Biochemist: Which surface of the target, an antitoxin Xre-like helix-turn-helix domain-containing protein, does this nanobody cover?

Target: MTRHDRTVEQPEQFDTAQVAKTSLKVFFNICDKWGLNTDEALRLMGEPSRDTFTKWKQGGATKLTQDQLARVSITLGVYKALRLLFPTTEQAHGWINKPSTHFGGKPAREYFCIGNLTNMLDLRKYLDSVIHSN

Starting nanobody: DVQLVESGGGLVQPGGSLRLSCAASESISNIFYMAWYRQGPGEQRELVAVIISTGTADYADSVKGRFTISRDNAKNMVYLLMSNLRPEDTAVYYCNRLDGGPWGQGTQVTVSS

Structural biologist: A mostly helical face. Numbering sequentially along each chain, not by an antibody scheme, CDR2 lies on target T16 to T22, CDR3 on target L69 and S73, and CDR1 spans both stretches. Every structure and binding verdict here comes from prediction, not measurement.

Biochemist: Binder Y33 hydrogen-bonds to target S23 and rests against V72 and S73. Does Y33K make it stick better?

Structural biologist: No, predicted binding is far worse than for the starting design, our reference. No reliable pose emerges. Lysine probably puts a charge where a ring fits.

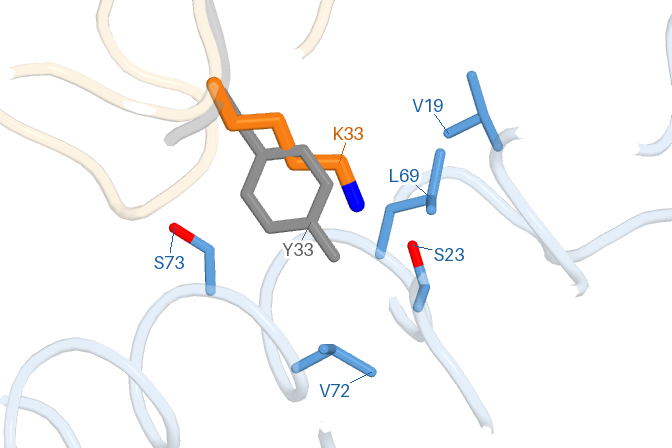
Y33K on the reference pose near target S23, V72 and S73, with the old side chain gray, the new orange and target residues blue. Dashes in these pictures mark polar contacts in a single prediction; the text counts only contacts that most of the models share.

Biochemist: Binder A57 grazes target F14 and V19. Is the A57T mutant going to bind worse?

Structural biologist: Yes, it is predicted to. Threonine grazes only V19, and binder L98 loses target S73. Its branching may nudge the binder out of place.

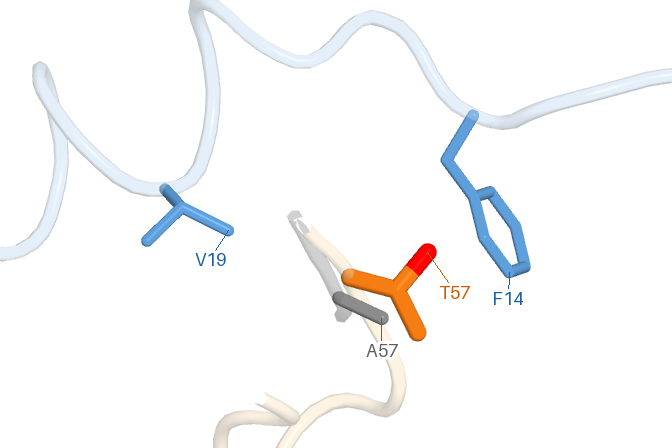
A57T beside target F14 and V19.

Biochemist: Binder L98 sits against target L69 and S73. How does L98I affect recognition?

Structural biologist: Predicted recognition improves, making this the reference. Isoleucine contacts L69 and A70, and the pose shifts. Binder Y33 gains target L69, binder D99 hydrogen-bonds to target S73, and binder D58 replaces D61 in a salt bridge with target K63. Branching nearer the backbone may seat CDR3 better.

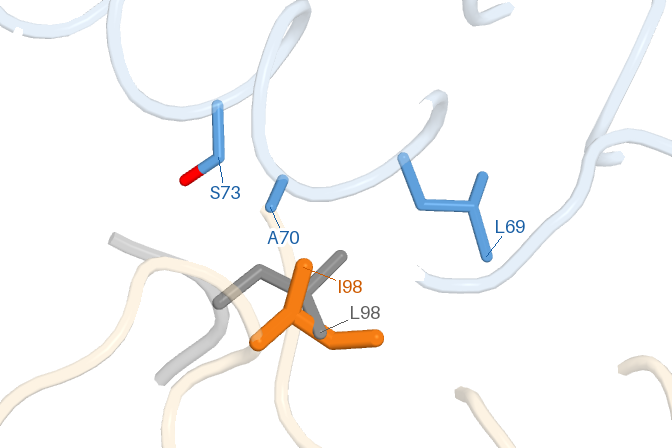
L98I beside target L69, A70 and S73.

Biochemist: Binder Y33 holds target S23, L69, V72 and S73, while I52 touches target V19 and T22, and D99 meets target S73, I74 and R124. Are Y33F, I52F and D99G worth making together?

Structural biologist: Probably not; binding is predicted to fall sharply, with no dependable pose. Lost hydrogen bonds or crowding at 52 could be responsible, but the mutations cannot be separated.

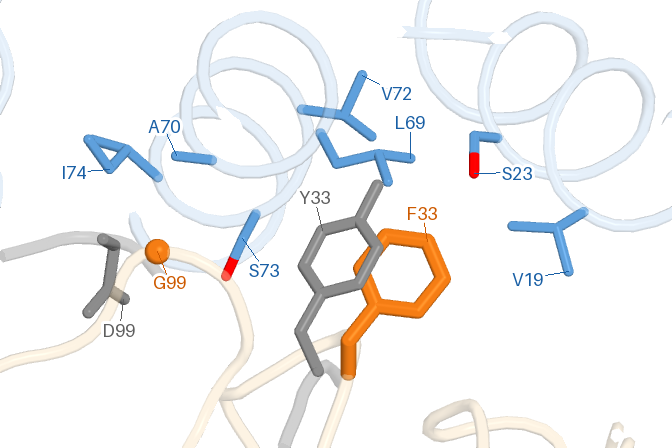
Y33F and D99G near target S23, S73 and I74.

Biochemist: Binder T56 lies against target Q18 and V19. Does T56M tighten binding when combined with Y33L and D99M, which replace partners of target S23 and R124?

Structural biologist: No, modelled binding is much worse, and the placement is uncertain. Leucine and methionine cannot reproduce the polar bonds of Y33 and D99, which may contribute.

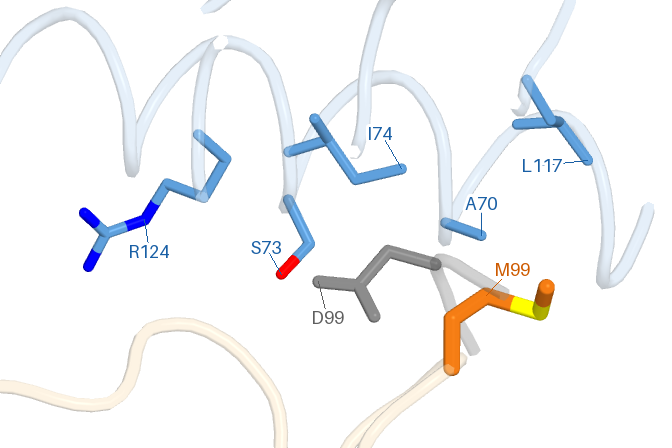
D99M near target S73, I74 and R124.

Biochemist: Binder F32 touches target L76, R97 skims target S73, and I98 meets target L69 and A70. Will a mutant with F32L, R97Y and I98L bind worse?

Structural biologist: Yes, far worse in the prediction, with no trustworthy pose. It undoes the helpful isoleucine and removes a ring from CDR1, though no single mutation can be blamed.

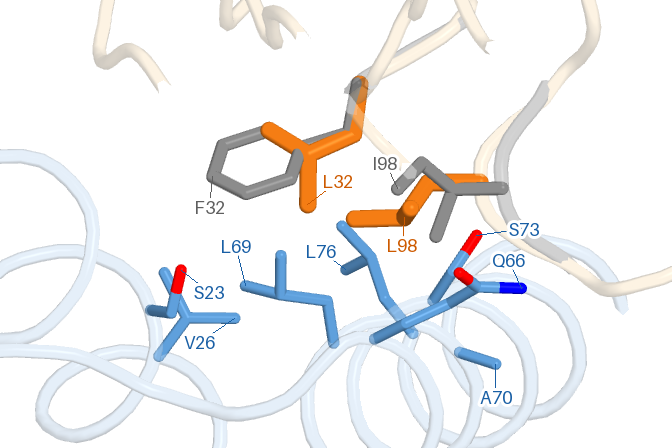
F32L and I98L on the reference pose near target L69, A70 and L76.

Biochemist: Binder Y59 makes a backbone hydrogen bond with target K63. What does Y59H do to recognition?

Structural biologist: Computed recognition looks essentially the same, so the reference stays. The bond survives, presumably because it does not need the tyrosine ring, and binder D58 picks up target T16.

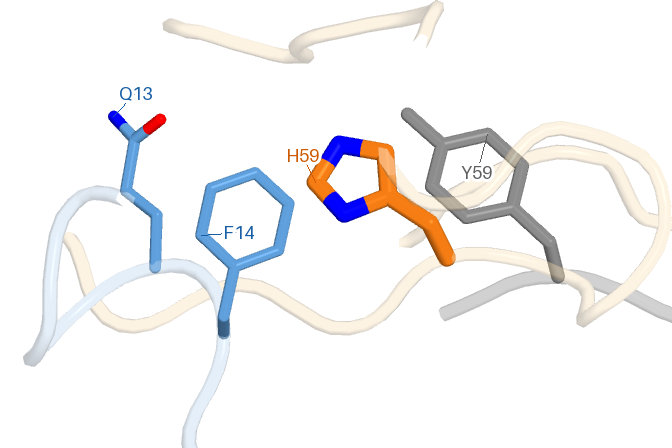
Y59H near target Q13 and F14.

Biochemist: Is Y33E worth it, replacing the binder tyrosine that meets target S23, L69, V72 and S73?

Structural biologist: Probably not; a steep loss of binding is predicted, and no convincing pose appears. Both charges fare badly here, suggesting that the site favors an uncharged ring.

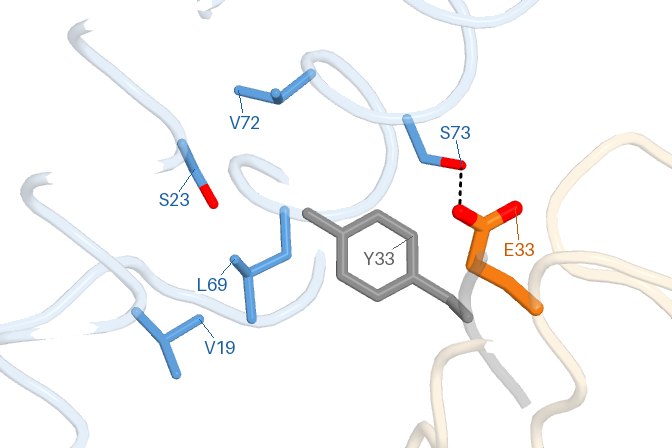
Y33E near target S23, L69, V72 and S73.

Biochemist: Binder A57 brushes target V19, D99 bonds to target S73 and R124, and G101 has no steady partner. Do A57T, D99F and G101S improve the grip?

Structural biologist: No, predicted binding stays roughly where it is, and so does the reference. T57 brushes target T16 and V19, S101 stays free, and binder I98 adds target S73. F99 lies on target A70, I74 and L121, so nonpolar packing may compensate for the lost polar bonds.

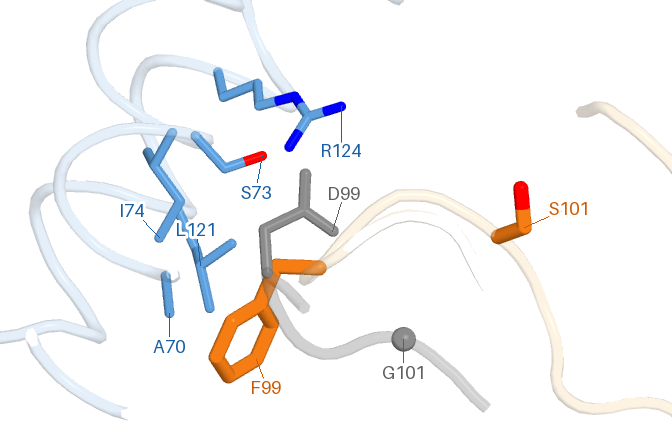
D99F and G101S with target A70, I74, L121 and R124.

Biochemist: Binder N30 has a backbone hydrogen bond with target K80, V50 skims target V19 and L69, and D99 pairs with target R124. Will N30K, V50Y and D99Y weaken binding?

Structural biologist: Yes, the expected loss is large, and the pose is unresolved. Lysine might repel K80, or either tyrosine might crowd the interface.

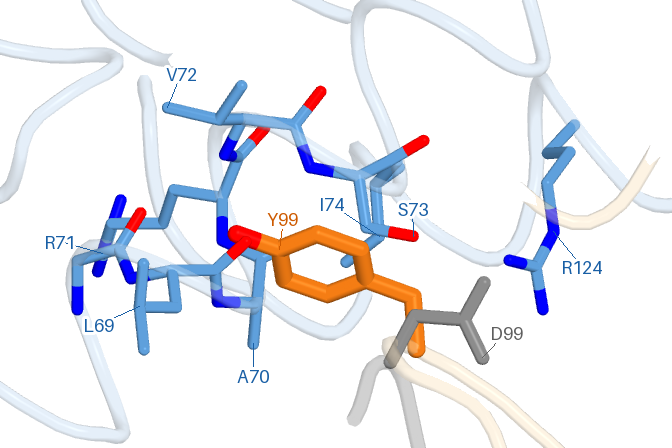
D99Y on the reference pose near target S73, I74 and R124.

Biochemist: How does N30G alone affect recognition, given that backbone bond to target K80?

Structural biologist: Modelled recognition is about the same, and the reference keeps N30. Glycine only grazes K80, so the bond seems dispensable.

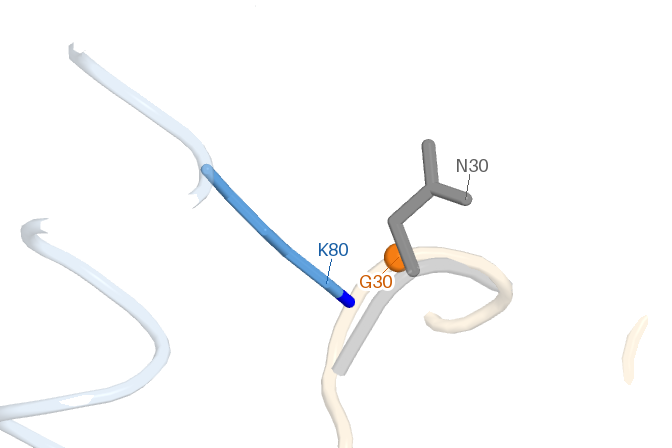
N30G beside target K80.

Biochemist: Binder Y33 bonds to target S23, I52 covers target V19 and T22, and Y59 bonds to target K63. Are Y33K, I52P and Y59S worthwhile?

Structural biologist: Probably not; predicted binding drops heavily, leaving no credible pose. Y33K alone does that to the starting design, so it may suffice, and proline could also distort CDR2.

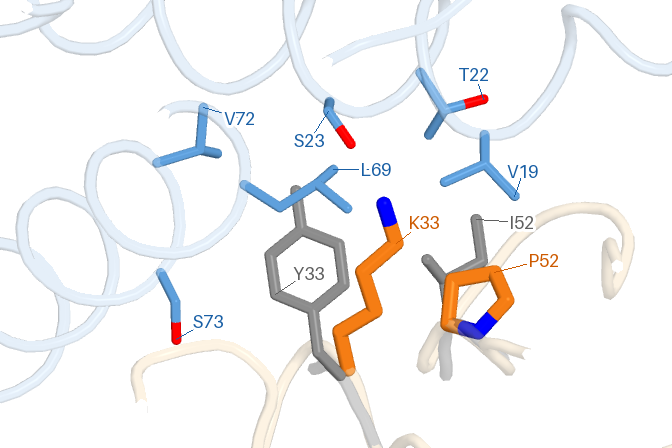
Y33K and I52P on the reference pose near target V19, T22 and S23.

Biochemist: Binder T56 rests on target Q18 and V19. Does T56H make the nanobody stick better?

Structural biologist: Yes, predicted binding improves, and H56 joins I98 in the reference. Histidine keeps Q18 but not V19, binder D58 gains target T16, and binder I98 forms a backbone hydrogen bond with target S73. The flat, polar ring may suit the glutamine and help settle the binder.

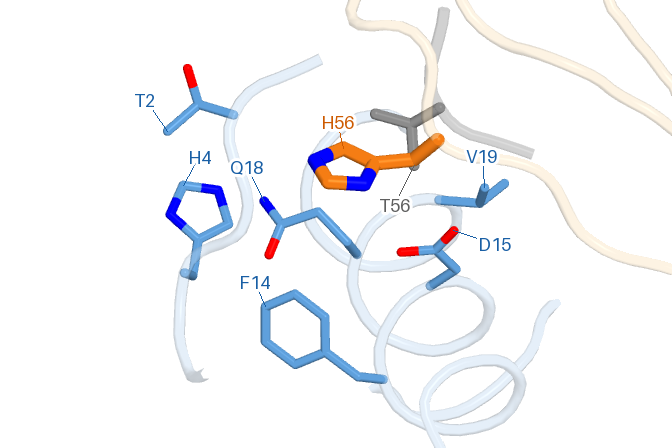
T56H near target D15, Q18 and V19.

Biochemist: Binder D58 touches target T16 and V19 and forms a salt bridge with K63, which binder Y59 now only skims. Binder I98 meets target L69, A70 and S73. Is a mutant with D58A, Y59H and I98V going to bind worse?

Structural biologist: No, better by prediction, and all three enter the reference. A58 keeps T16 and V19 without the salt bridge, H59 has no steady contact, and V98 retains the isoleucine's contacts while adding packing against S73. Binder K64 also no longer sits near target K63. Closer fit and less repulsion are plausible reasons, but the credit cannot be divided.

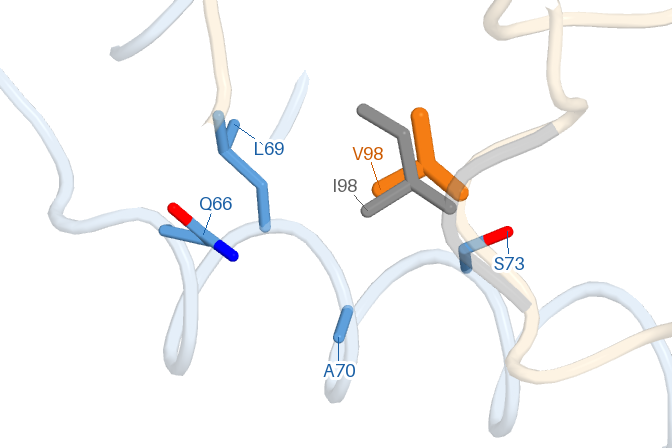
I98V beside target L69, A70 and S73.

Biochemist: Binder F32 now nestles among target T22, S23, V26 and L76. What does F32N do to recognition?

Structural biologist: Predicted recognition suffers greatly. Asparagine keeps L76 and hydrogen-bonds to target K80, but the pose shifts: binder N30 loses its K80 bond, and binder Y33 loses target L69 and V72. A new polar bond apparently cannot replace a ring filling this largely nonpolar patch.

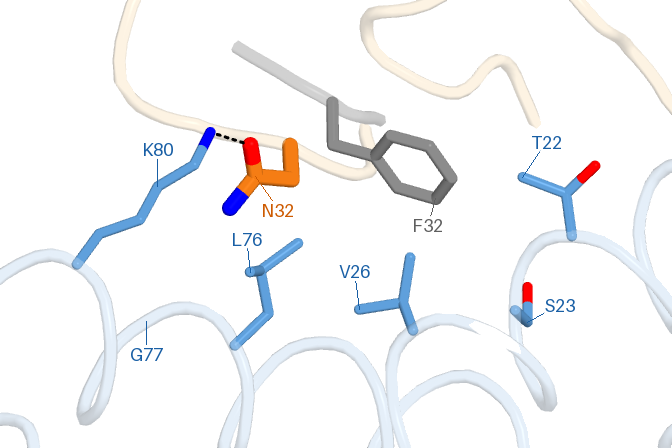
F32N near target T22, S23, V26, L76 and K80.

Biochemist: Binder R97 lies near target R124, another positive charge. Is R97V worth it?

Structural biologist: Not for binding; little change is expected, and the reference stands. Valine just brushes target S73, and the repulsion it removes is probably minor.

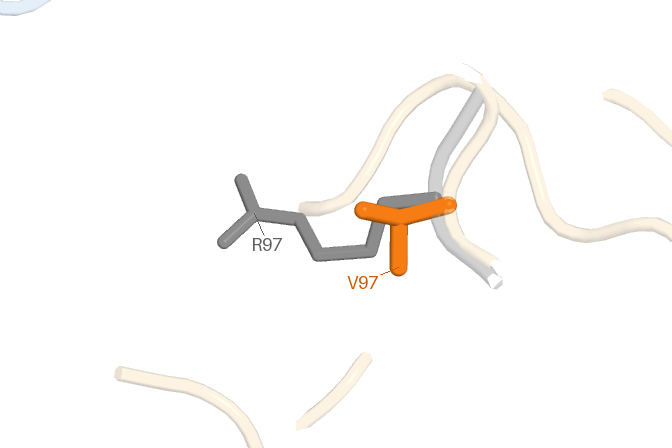
R97V, with no target residue close enough to draw.

Biochemist: Which design comes out best overall?

Structural biologist: The one carrying T56H, D58A, Y59H and L98V relative to the start. It is predicted to bind far better, with a confidently modelled interface.

Its sequence: DVQLVESGGGLVQPGGSLRLSCAASESISNIFYMAWYRQGPGEQRELVAVIISTGHAAHADSVKGRFTISRDNAKNMVYLLMSNLRPEDTAVYYCNRVDGGPWGQGTQVTVSS

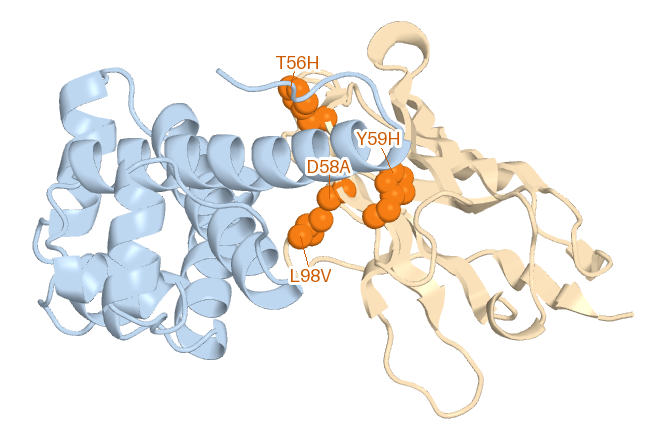
The final complex, with the target pale blue, the binder pale orange and side chains that differ from the start as orange spheres.

Biochemist: What does this target want from a binder?

Structural biologist: The predictions favor an aromatic pair in CDR1: F32 against target T22, S23, V26 and L76, and Y33 against target L69, V72 and S73 while bonding to S23. They favor isoleucine or valine at binder 98, over target L69 and A70, and histidine at 56, beside target D15 and Q18. Binder I52 and a small residue at 58 cover the area around target V19, although neither position is varied alone.

Binder positions 30, 59, 97 and 99 tolerate at least some substitutions, and the salt bridges appear replaceable. The predictions argue against a charge at 33, a small polar residue at 32 and, less strongly, threonine alone at 57.